# Fitting a minibinder to a cyclic nucleotide-binding domain

Let's begin with a glycine. It sits partway along a target helix, and with no side chain of its own, it leaves an opening among bulkier neighbors. Our target is a cyclic nucleotide-binding domain-containing protein from Nevskiaceae, and our binder is a 69-residue miniprotein.

Here is the target: MERRSLLRNVYLFSDFSDAELGEIEEIAQPQAHAGSVELFREGQDADSLLIIKYGSVQIAQSGDNNTVMLATLGSGAHFGEMSLLDAEPRSATARTLEDSELVVIAYDKLRAVLDAQPAIAAKFYRALALYLGGRLRATSSDLNFARSRKSGR

And here is the starting binder: RRSFRELAEEFAAGYASLEELPSPEGNWFRVRAPDGEESILYLQPFNPDHALLFVRDEEGAVTSYLLRR

This is the structural model for those sequences.
């Protein structure tokens, strides 16, 4: 029993109908990786969105003298979405931390679905916008609470 | 359907403590791991049945989860 509802736990698709999930399943490619596998590297050309069904992935960037960890992502999380939006190379390196099962969706196939079905596109981009807004608020939380306690630079 | 506090309590079951932070919607929390490391939790409504949880650790890394309400 291939279950389209397995993708329902992915927040980008949690508002989709079963039929809409089916559209995504048709273009999704499952991948399995051992831990400590580099999925893509900062500066690499980007052509796909990735979703974690099981496992965990670290997102990191190069600093001048170190690696700057940006996120650790678990089941249901997506990554690699920024290049879909801005057409720039990968802004960070992604690496598995443990045995992981992913879903990979090529940008050109995703765009074809979204262009053909505005209702799917609306749900998808709303979910992505809410995610990006939430990450921004969470990332700036020290500034928010610092500002409420004292003003500072 | 579960409140932001109930969702945070379920997430924090493996942590040493959970504290609600002042906010208009009651959707910011602080958790402390058994080793003393603290993280900030931010819950965001997504749809009637789901919320997004964002967890920011002391180093600034953010992890996200989809939670059923």
């Amino acid at each position: 029993m291939e279950r389209r509802s397995l993708l329902r736990n992915v927040y980008l698709f949690s508002d989709f109908s079963d039929a809409e999930l089916g559209e995504i399943e048709e273009i999704a490619q499952p991948q399995a990786h051992a831990g400590s596998v580099e999925l893509f590297r900062e500066g690499q050309d980007a052509d796909s969105l990735l979703i974690i069904k099981y496992g965990s992935v670290q997102i990191a960037q190069s600093g001048d003298n170190n690696t700057v960890m940006l996120a650790t992502l678990g089941s249901g999380a997506h990554f690699g979405e920024m290049s879909l939006l801005d057409a720039e190379p990968r802004s960070a390196t992604a690496r598995t931390l443990e045995d992981s099962e992913l879903v990979v969706i090529a940008y050109d196939k995703l765009r074809a679905v979204l262009d053909a079905q505005p209702a799917i596109a609306a749900k998808f981009y709303r979910a992505l916008a809410l995610y990006l807004g939430g990450r921004l608020r969470a990332t700036s939380s020290d500034l928010n609470f610092a500002r409420s306690r004292k003003s500072g630079r | 359907r579960r409140s932001f506090r109930e969702l945070a309590e379920e997430f924090a079951a493996g942590y040493a403590s959970l504290e609600e932070l002042p906010s208009p919607e009651g959707n910011w929390f602080r958790v402390r791991a058994p080793d003393g490391e603290e993280s900030i939790l931010y819950l965001q409504p997504f749809n009637p049945d789901h919320a997004l949880l964002f967890v920011r650790d002391e180093e600034g890394a953010v992890t996200s989860y989809l939670l059923r309400r």

That glycine is the target's Gly134. The binder lays its strands against this helix and reaches the target's Tyr11 loop and its strand around Leu70. Every structure here is a computed model, and every binding outcome is a prediction drawn from those models, with nothing measured. Substitutions are always in the binder, and the contact partners I name belong to the target.

## The face of the helix

We start with Gln44 to Arg and Leu52 to Tyr. Gln44 rests on the target's Leu130 and hydrogen-bonds to its backbone, while Leu52 touches Tyr11. In our computational screen, the pair is predicted to leave binding about unchanged, so we keep the starting design. Arg44 gives up the hydrogen bond and sits near the like charge of Arg137, while Tyr52 settles against Tyr131. A loss and a gain may be canceling.

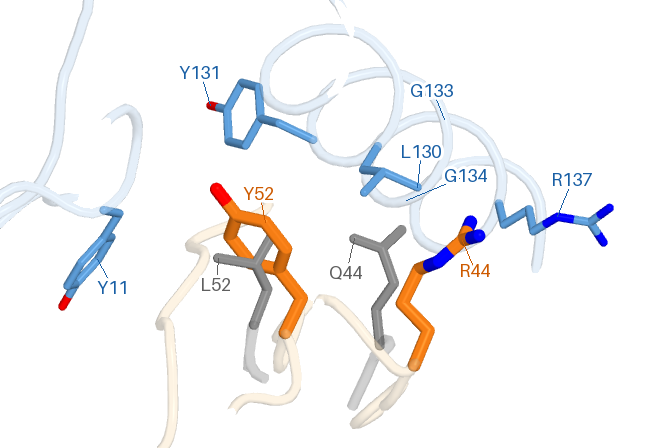
Gln44 to Arg and Leu52 to Tyr near the target's Tyr11, Leu130, Tyr131 and Arg137, with old side chains gray, new ones orange and target residues blue. Dashes in these pictures mark polar contacts in a single prediction; only those that persist from model to model count as bonds in the text.

Now look at Phe54 to Pro with Gly60 to Asn. Phe54 covers the target's Gly134 and meets Tyr131, Arg135 and Ala138; Gly60 has no lasting contact. The predicted call is much weaker binding, and the model finds no reliable placement for the binder. Proline removes the aromatic ring and tends to disrupt strands, making it the likelier cause, though Asn60 could contribute.

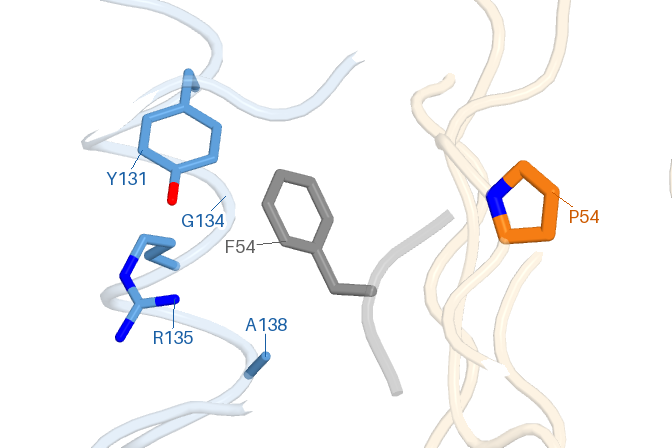
Phe54 to Pro, overlaid on the earlier design's pose, with the target's Tyr131, Gly134, Arg135 and Ala138.

Next come Gln44 to Tyr, at the Leu130 contact, and Ser64 to Tyr, where the serine only grazes Tyr131. The result: a far worse predicted binder. There is no trustworthy complex to inspect, but two added rings may simply crowd the helix.

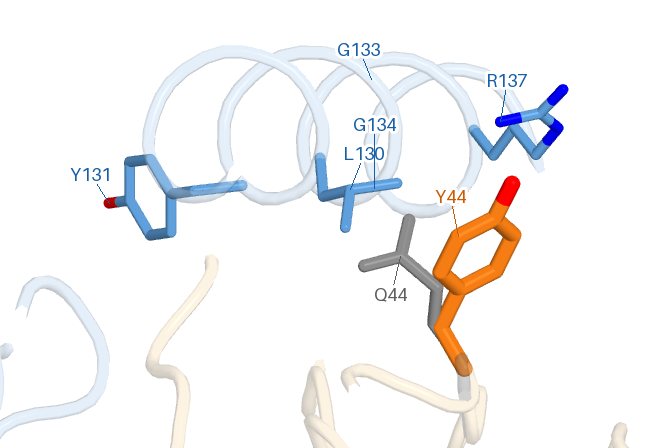
Gln44 to Tyr, overlaid on the earlier design's pose, near the target's Leu130, Gly134 and Arg137.

## The rim and the neighboring strand

Asn47 to His comes with Gly60 to Asp. Asn47 hydrogen-bonds to the target's Asp15, and Gly60, again, has no steady partner. Placed in the best design so far, these leave predicted binding roughly where it was, and neither is kept. His47 preserves the bond and leans on Asp15, while Asp60 engages nothing consistently. Either hydrogen-bond donor seems to serve at 47.

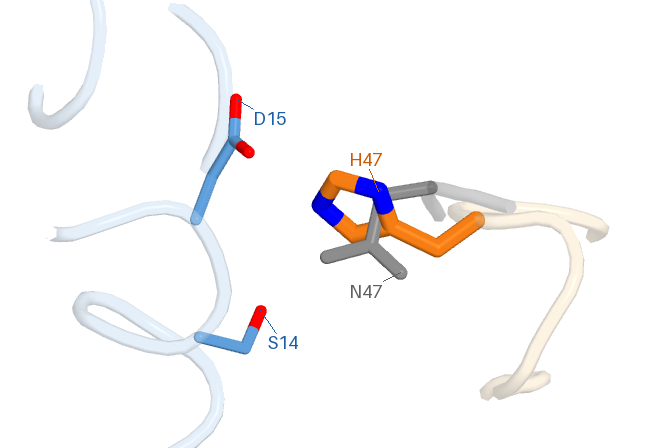
Asn47 to His beside the target's Ser14 and Asp15.

Take Phe54 to Gln with Val62 to Thr. Phe54 is our ring over Gly134. Val62 lies against the target's Arg135 and Ala138, and its backbone hydrogen-bonds to Arg135 and to the Leu70 backbone. This variant is expected to bind far less strongly, and its position on the target is uncertain. Both substitutions put polar groups into nonpolar packing, where shedding water would likely be costly.

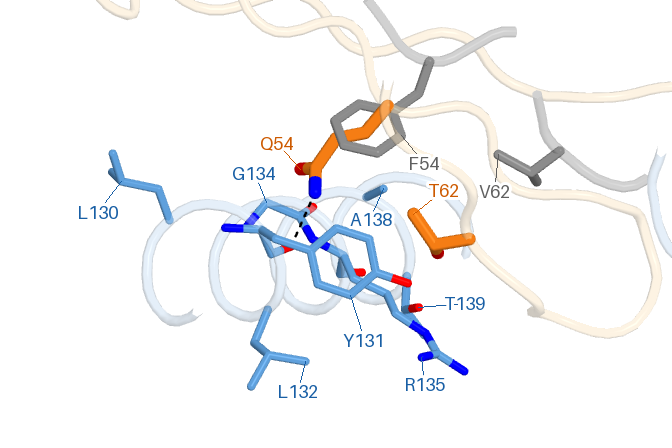
Phe54 to Gln and Val62 to Thr near the target's Tyr131, Gly134, Arg135 and Ala138.

What about Glu59 to Asp, in a loop with no regular target contact, and Val62 to Ile, between the helix and Leu70? My reading of the prediction is that binding stays about the same, so the starting design stands. Asp59 remains unengaged. Ile62 rests on Ala138 and Thr139 without valine's backbone hydrogen bonds, and the binder's Glu38 gains a bond to Ser148. These shifts may roughly balance.

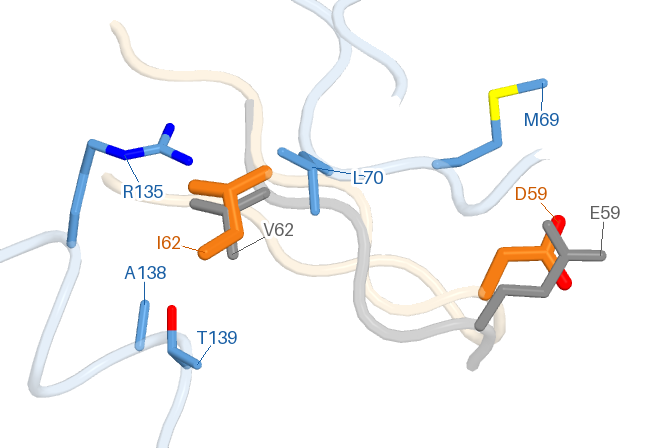
Val62 to Ile and Glu59 to Asp, with the target's Met69, Leu70, Ala138 and Thr139.

Along the same binder strand, we have Thr63 to Asn and Leu66 to Phe. Thr63 hydrogen-bonds to the backbone of the target's Thr72, and Leu66 touches Tyr11. Our screen predicts stronger binding, and this becomes the best design so far. Asn63 keeps the bond and adds packing against Thr72, while Phe66 spreads across Asn9, Val10, Tyr11 and Ser14. The broader coverage plausibly helps, though I cannot divide the credit.

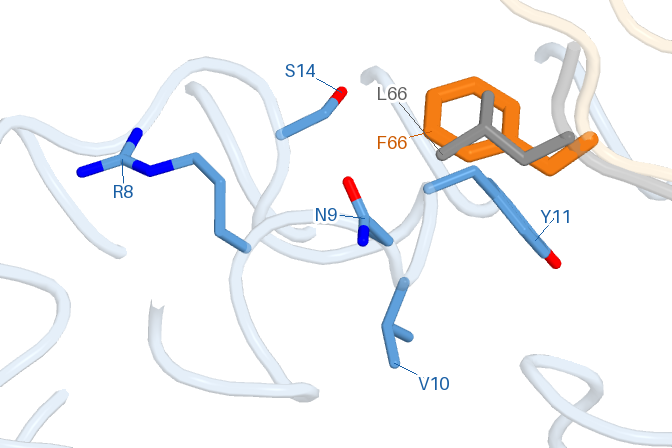
Leu66 to Phe beside the target's Asn9, Val10, Tyr11 and Ser14.

## Along the helix toward Phe145

Consider Trp28 to Asp with Asn63 to His. Trp28 currently lies across the target's Arg137, Ser141 and Phe145, and Asn63 holds Thr72. The prediction here is reduced binding, so we set the pair aside. Asp28 makes a salt bridge with Arg137 and His63 retains the Thr72 contacts, but the binder shifts, pulling its Tyr42 off Gly134 and its Phe46 off Tyr11. A charge pair seems a poor replacement for tryptophan's broad surface.

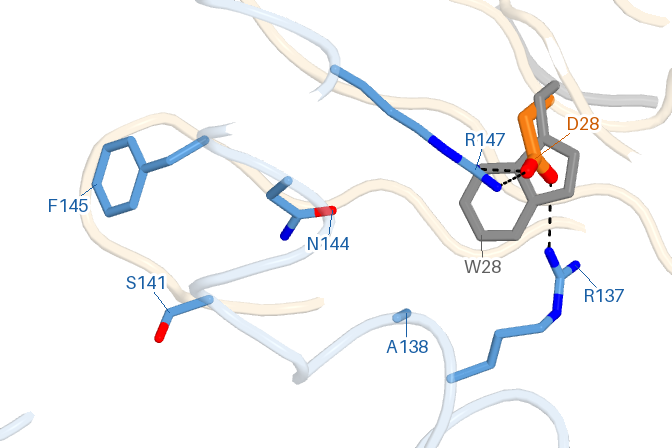
Trp28 to Asp near the target's Arg137, Ser141 and Phe145.

Then we have Glu20 to Gln, at a position with no stable target contact, and Gln44 to Ala, at the Leu130 hydrogen bond. The outcome: a worse binder by prediction, and not carried forward. Neither new residue holds on to the target. Alanine is short and has no side-chain donor, so losing the Leu130 contact is the likeliest explanation.

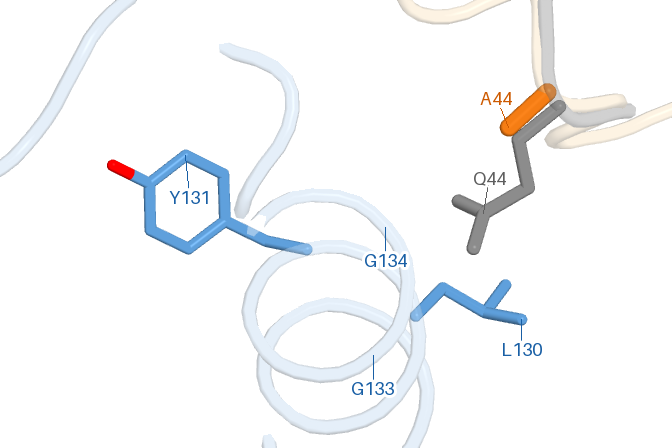
Gln44 to Ala near the target's Leu130, Tyr131 and Gly134.

Phe54 to Glu and Phe66 to Trp change the rings over Gly134 and the Tyr11 loop, respectively. In the best design so far, they shift predicted binding sharply for the worse, leaving no dependable model of the complex. Burying a charge against the helix should be expensive, and each variant lacking Phe54 has fared badly. That leaves us unable to judge Trp66 itself.

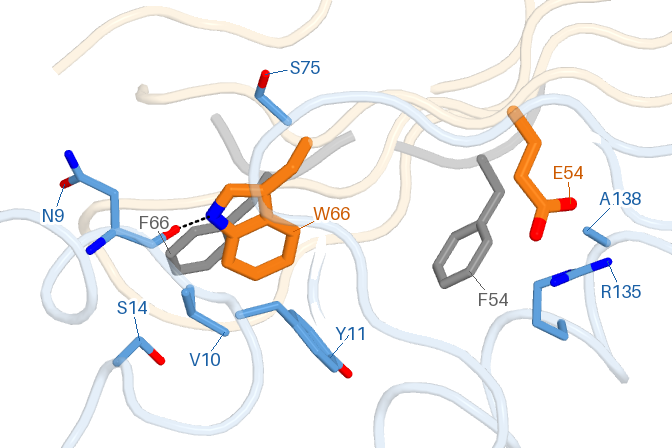
Phe66 to Trp and Phe54 to Glu, with the target's Tyr11, Ser14, Arg135 and Ala138.

Now Pro45 to Asp and Arg56 to Lys. Pro45 makes no sustained contact. Arg56 forms a salt bridge with the target's Asp142, touches Thr139 and hydrogen-bonds to its backbone. This variant is predicted to bind more strongly, and we carry both substitutions forward. Lys56 makes the same contacts, Asp45 makes no steady ones, and the binder's Trp28 regains a contact with Ala138 that it had at the start. The contacts hardly explain the gain; removing a strand proline or slimming the positive side chain might help.

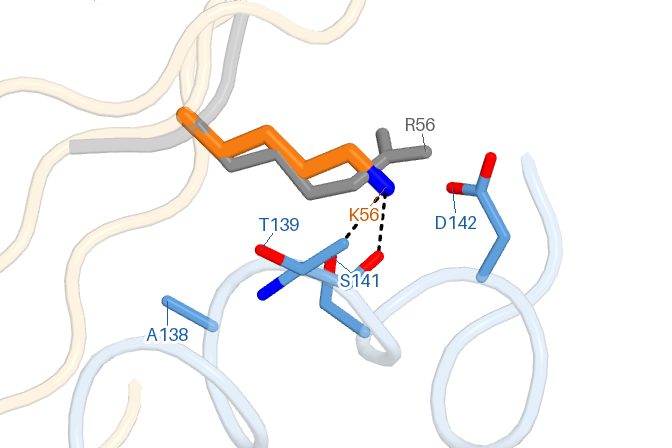
Arg56 to Lys beside the target's Thr139 and Asp142.

From there, we try Trp28 to Arg and Lys56 to Arg. Trp28 spans Arg137, Ala138, Ser141 and Phe145, while Lys56 holds Thr139 and Asp142. Going by the model, I expect much weaker binding, so both are dropped. Arg28 only brushes Ser141, and the binder's Leu21 loses Phe145. Arg56 keeps the salt bridge but bonds to the Ala138 backbone instead. Earlier designs accommodate Arg56, so I mainly suspect the missing tryptophan.

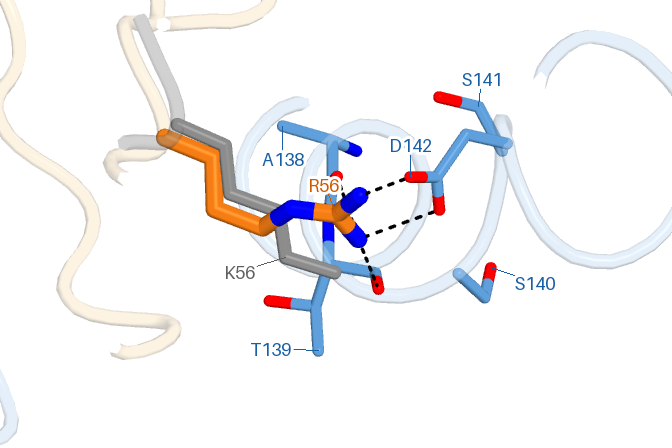
Lys56 to Arg near the target's Ala138, Thr139 and Asp142.

Lys56 to Arg, at the Asp142 salt bridge, also appears with Tyr42 to Trp, where tyrosine lies against Gly134 and Arg137. The screen predicts a large drop in binding, and we keep Tyr42 and Lys56. Trp42 touches the same partners, but Arg56 loses the salt bridge. The binder's Trp28 also leaves Arg137 and Ala138, and its Phe46 leaves Tyr11. The larger ring may displace its neighbors, although arginine could share the blame.

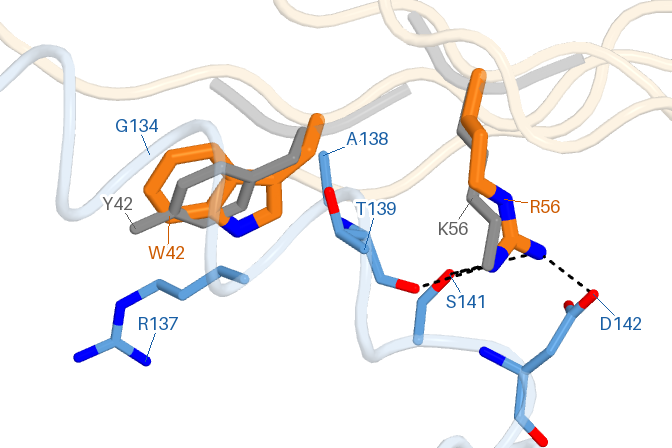
Lys56 to Arg and Tyr42 to Trp, with the target's Gly134, Arg137, Thr139 and Asp142.

## The aromatic patches around Tyr11 and Phe145

Let's look at Leu52 to Tyr with Ser64 to Ala. Leu52 touches the target's Tyr11, and Ser64 skims Tyr131. The predicted call is enhanced binding, giving us a new best design so far. Tyr52 now meets both Tyr11 and Tyr131, while Ala64 stays marginal and the binder's Phe46 loses Tyr11. Farther away, the binder's Arg30 hydrogen-bonds to the Ala146 backbone, and its Arg32 and Glu38 bond to Ser148. Bridging the tyrosines may help. Tyr52 brings no net gain in our opening variant, so Arg44 may mask a benefit there, or Ala64 may matter here.

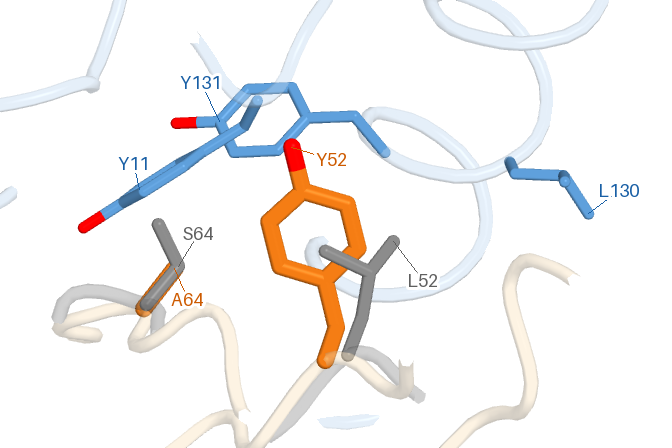
Leu52 to Tyr and Ser64 to Ala near the target's Tyr11, Leu130 and Tyr131.

Next are Leu21 to Ile and Phe66 to Leu. Leu21 rests on the target's Phe145, and Phe66 now covers Tyr11 and Ser14. The result: weaker predicted binding, and neither is kept. Ile21 still meets Phe145, but Leu66 reaches only Tyr11, and those new bonds to Ala146 and Ser148 disappear. This fits a preference for phenylalanine at 66, without clearing Ile21.

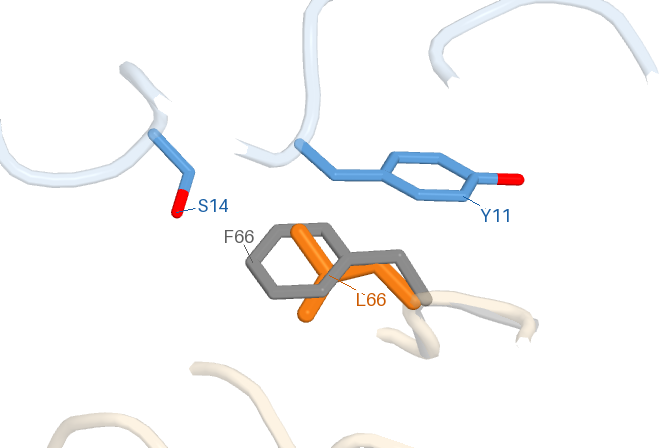
Phe66 to Leu beside the target's Tyr11 and Ser14.

Take Trp28 to Glu with Gln44 to His, altering the cover over Arg137 through Phe145 and the hydrogen bond to Leu130. Added to the best design so far, they move predicted binding far in the unfavorable direction. Glu28 forms a salt bridge with Arg147, and His44 only grazes Gly134 and Arg137. The binder shifts, its Leu21 loses Phe145, and its Arg30 and Arg32 lose their hydrogen bonds. Both original residues probably help hold it in register.

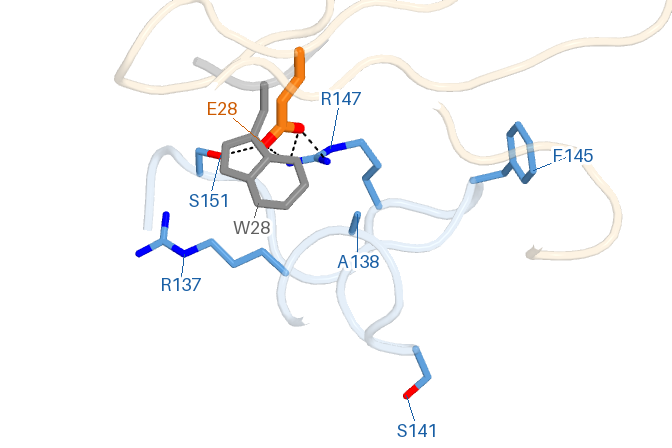
Trp28 to Glu near the target's Arg137, Phe145 and Arg147.

## What this surface asks of a binder

The best design overall carries Pro45 to Asp, Leu52 to Tyr, Arg56 to Lys, Thr63 to Asn, Ser64 to Ala and Leu66 to Phe. It is predicted to bind far better than the start, with a confidently modeled interface.

Its sequence is: RRSFRELAEEFAAGYASLEELPSPEGNWFRVRAPDGEESILYLQDFNPDHAYLFVKDEEGAVNAYFLRR

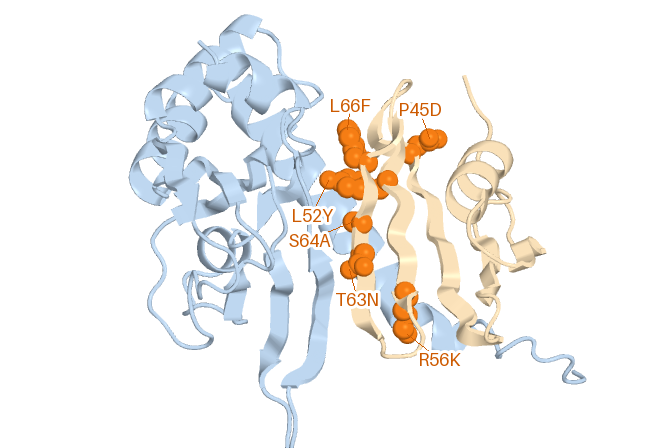
The final complex, with the target pale blue, the binder pale orange and side chains that differ from the start as orange spheres.

Since substitutions come in pairs, our lessons about single positions are inferences. The predictions favor aromatic cover along the target helix: the binder's Phe54 and Tyr42 over Gly134, and its Trp28 reaching toward Phe145, supported by Leu21. They also favor Tyr52 between the target's Tyr11 and Tyr131, with a small residue at 64, and Phe66 on the Tyr11 loop. Position 62 suits a branched nonpolar side chain.

Around that core, the models favor the binder's Gln44 for the Leu130 backbone, a donor at 47 for Asp15, Asn63 for Thr72, and Lys56 for Asp142, introduced together with Asp45. In the final model, the binder's Arg30, Arg32, Glu38 and Glu58 add polar contacts to the target loop from Ala146 to Arg149, though none is tested by substitution.

The predictions argue against proline, polar or charged residues at 54, extra bulk at 42 or at 44 and 64 together, and trading Trp28 for a charge, even when that buys a salt bridge.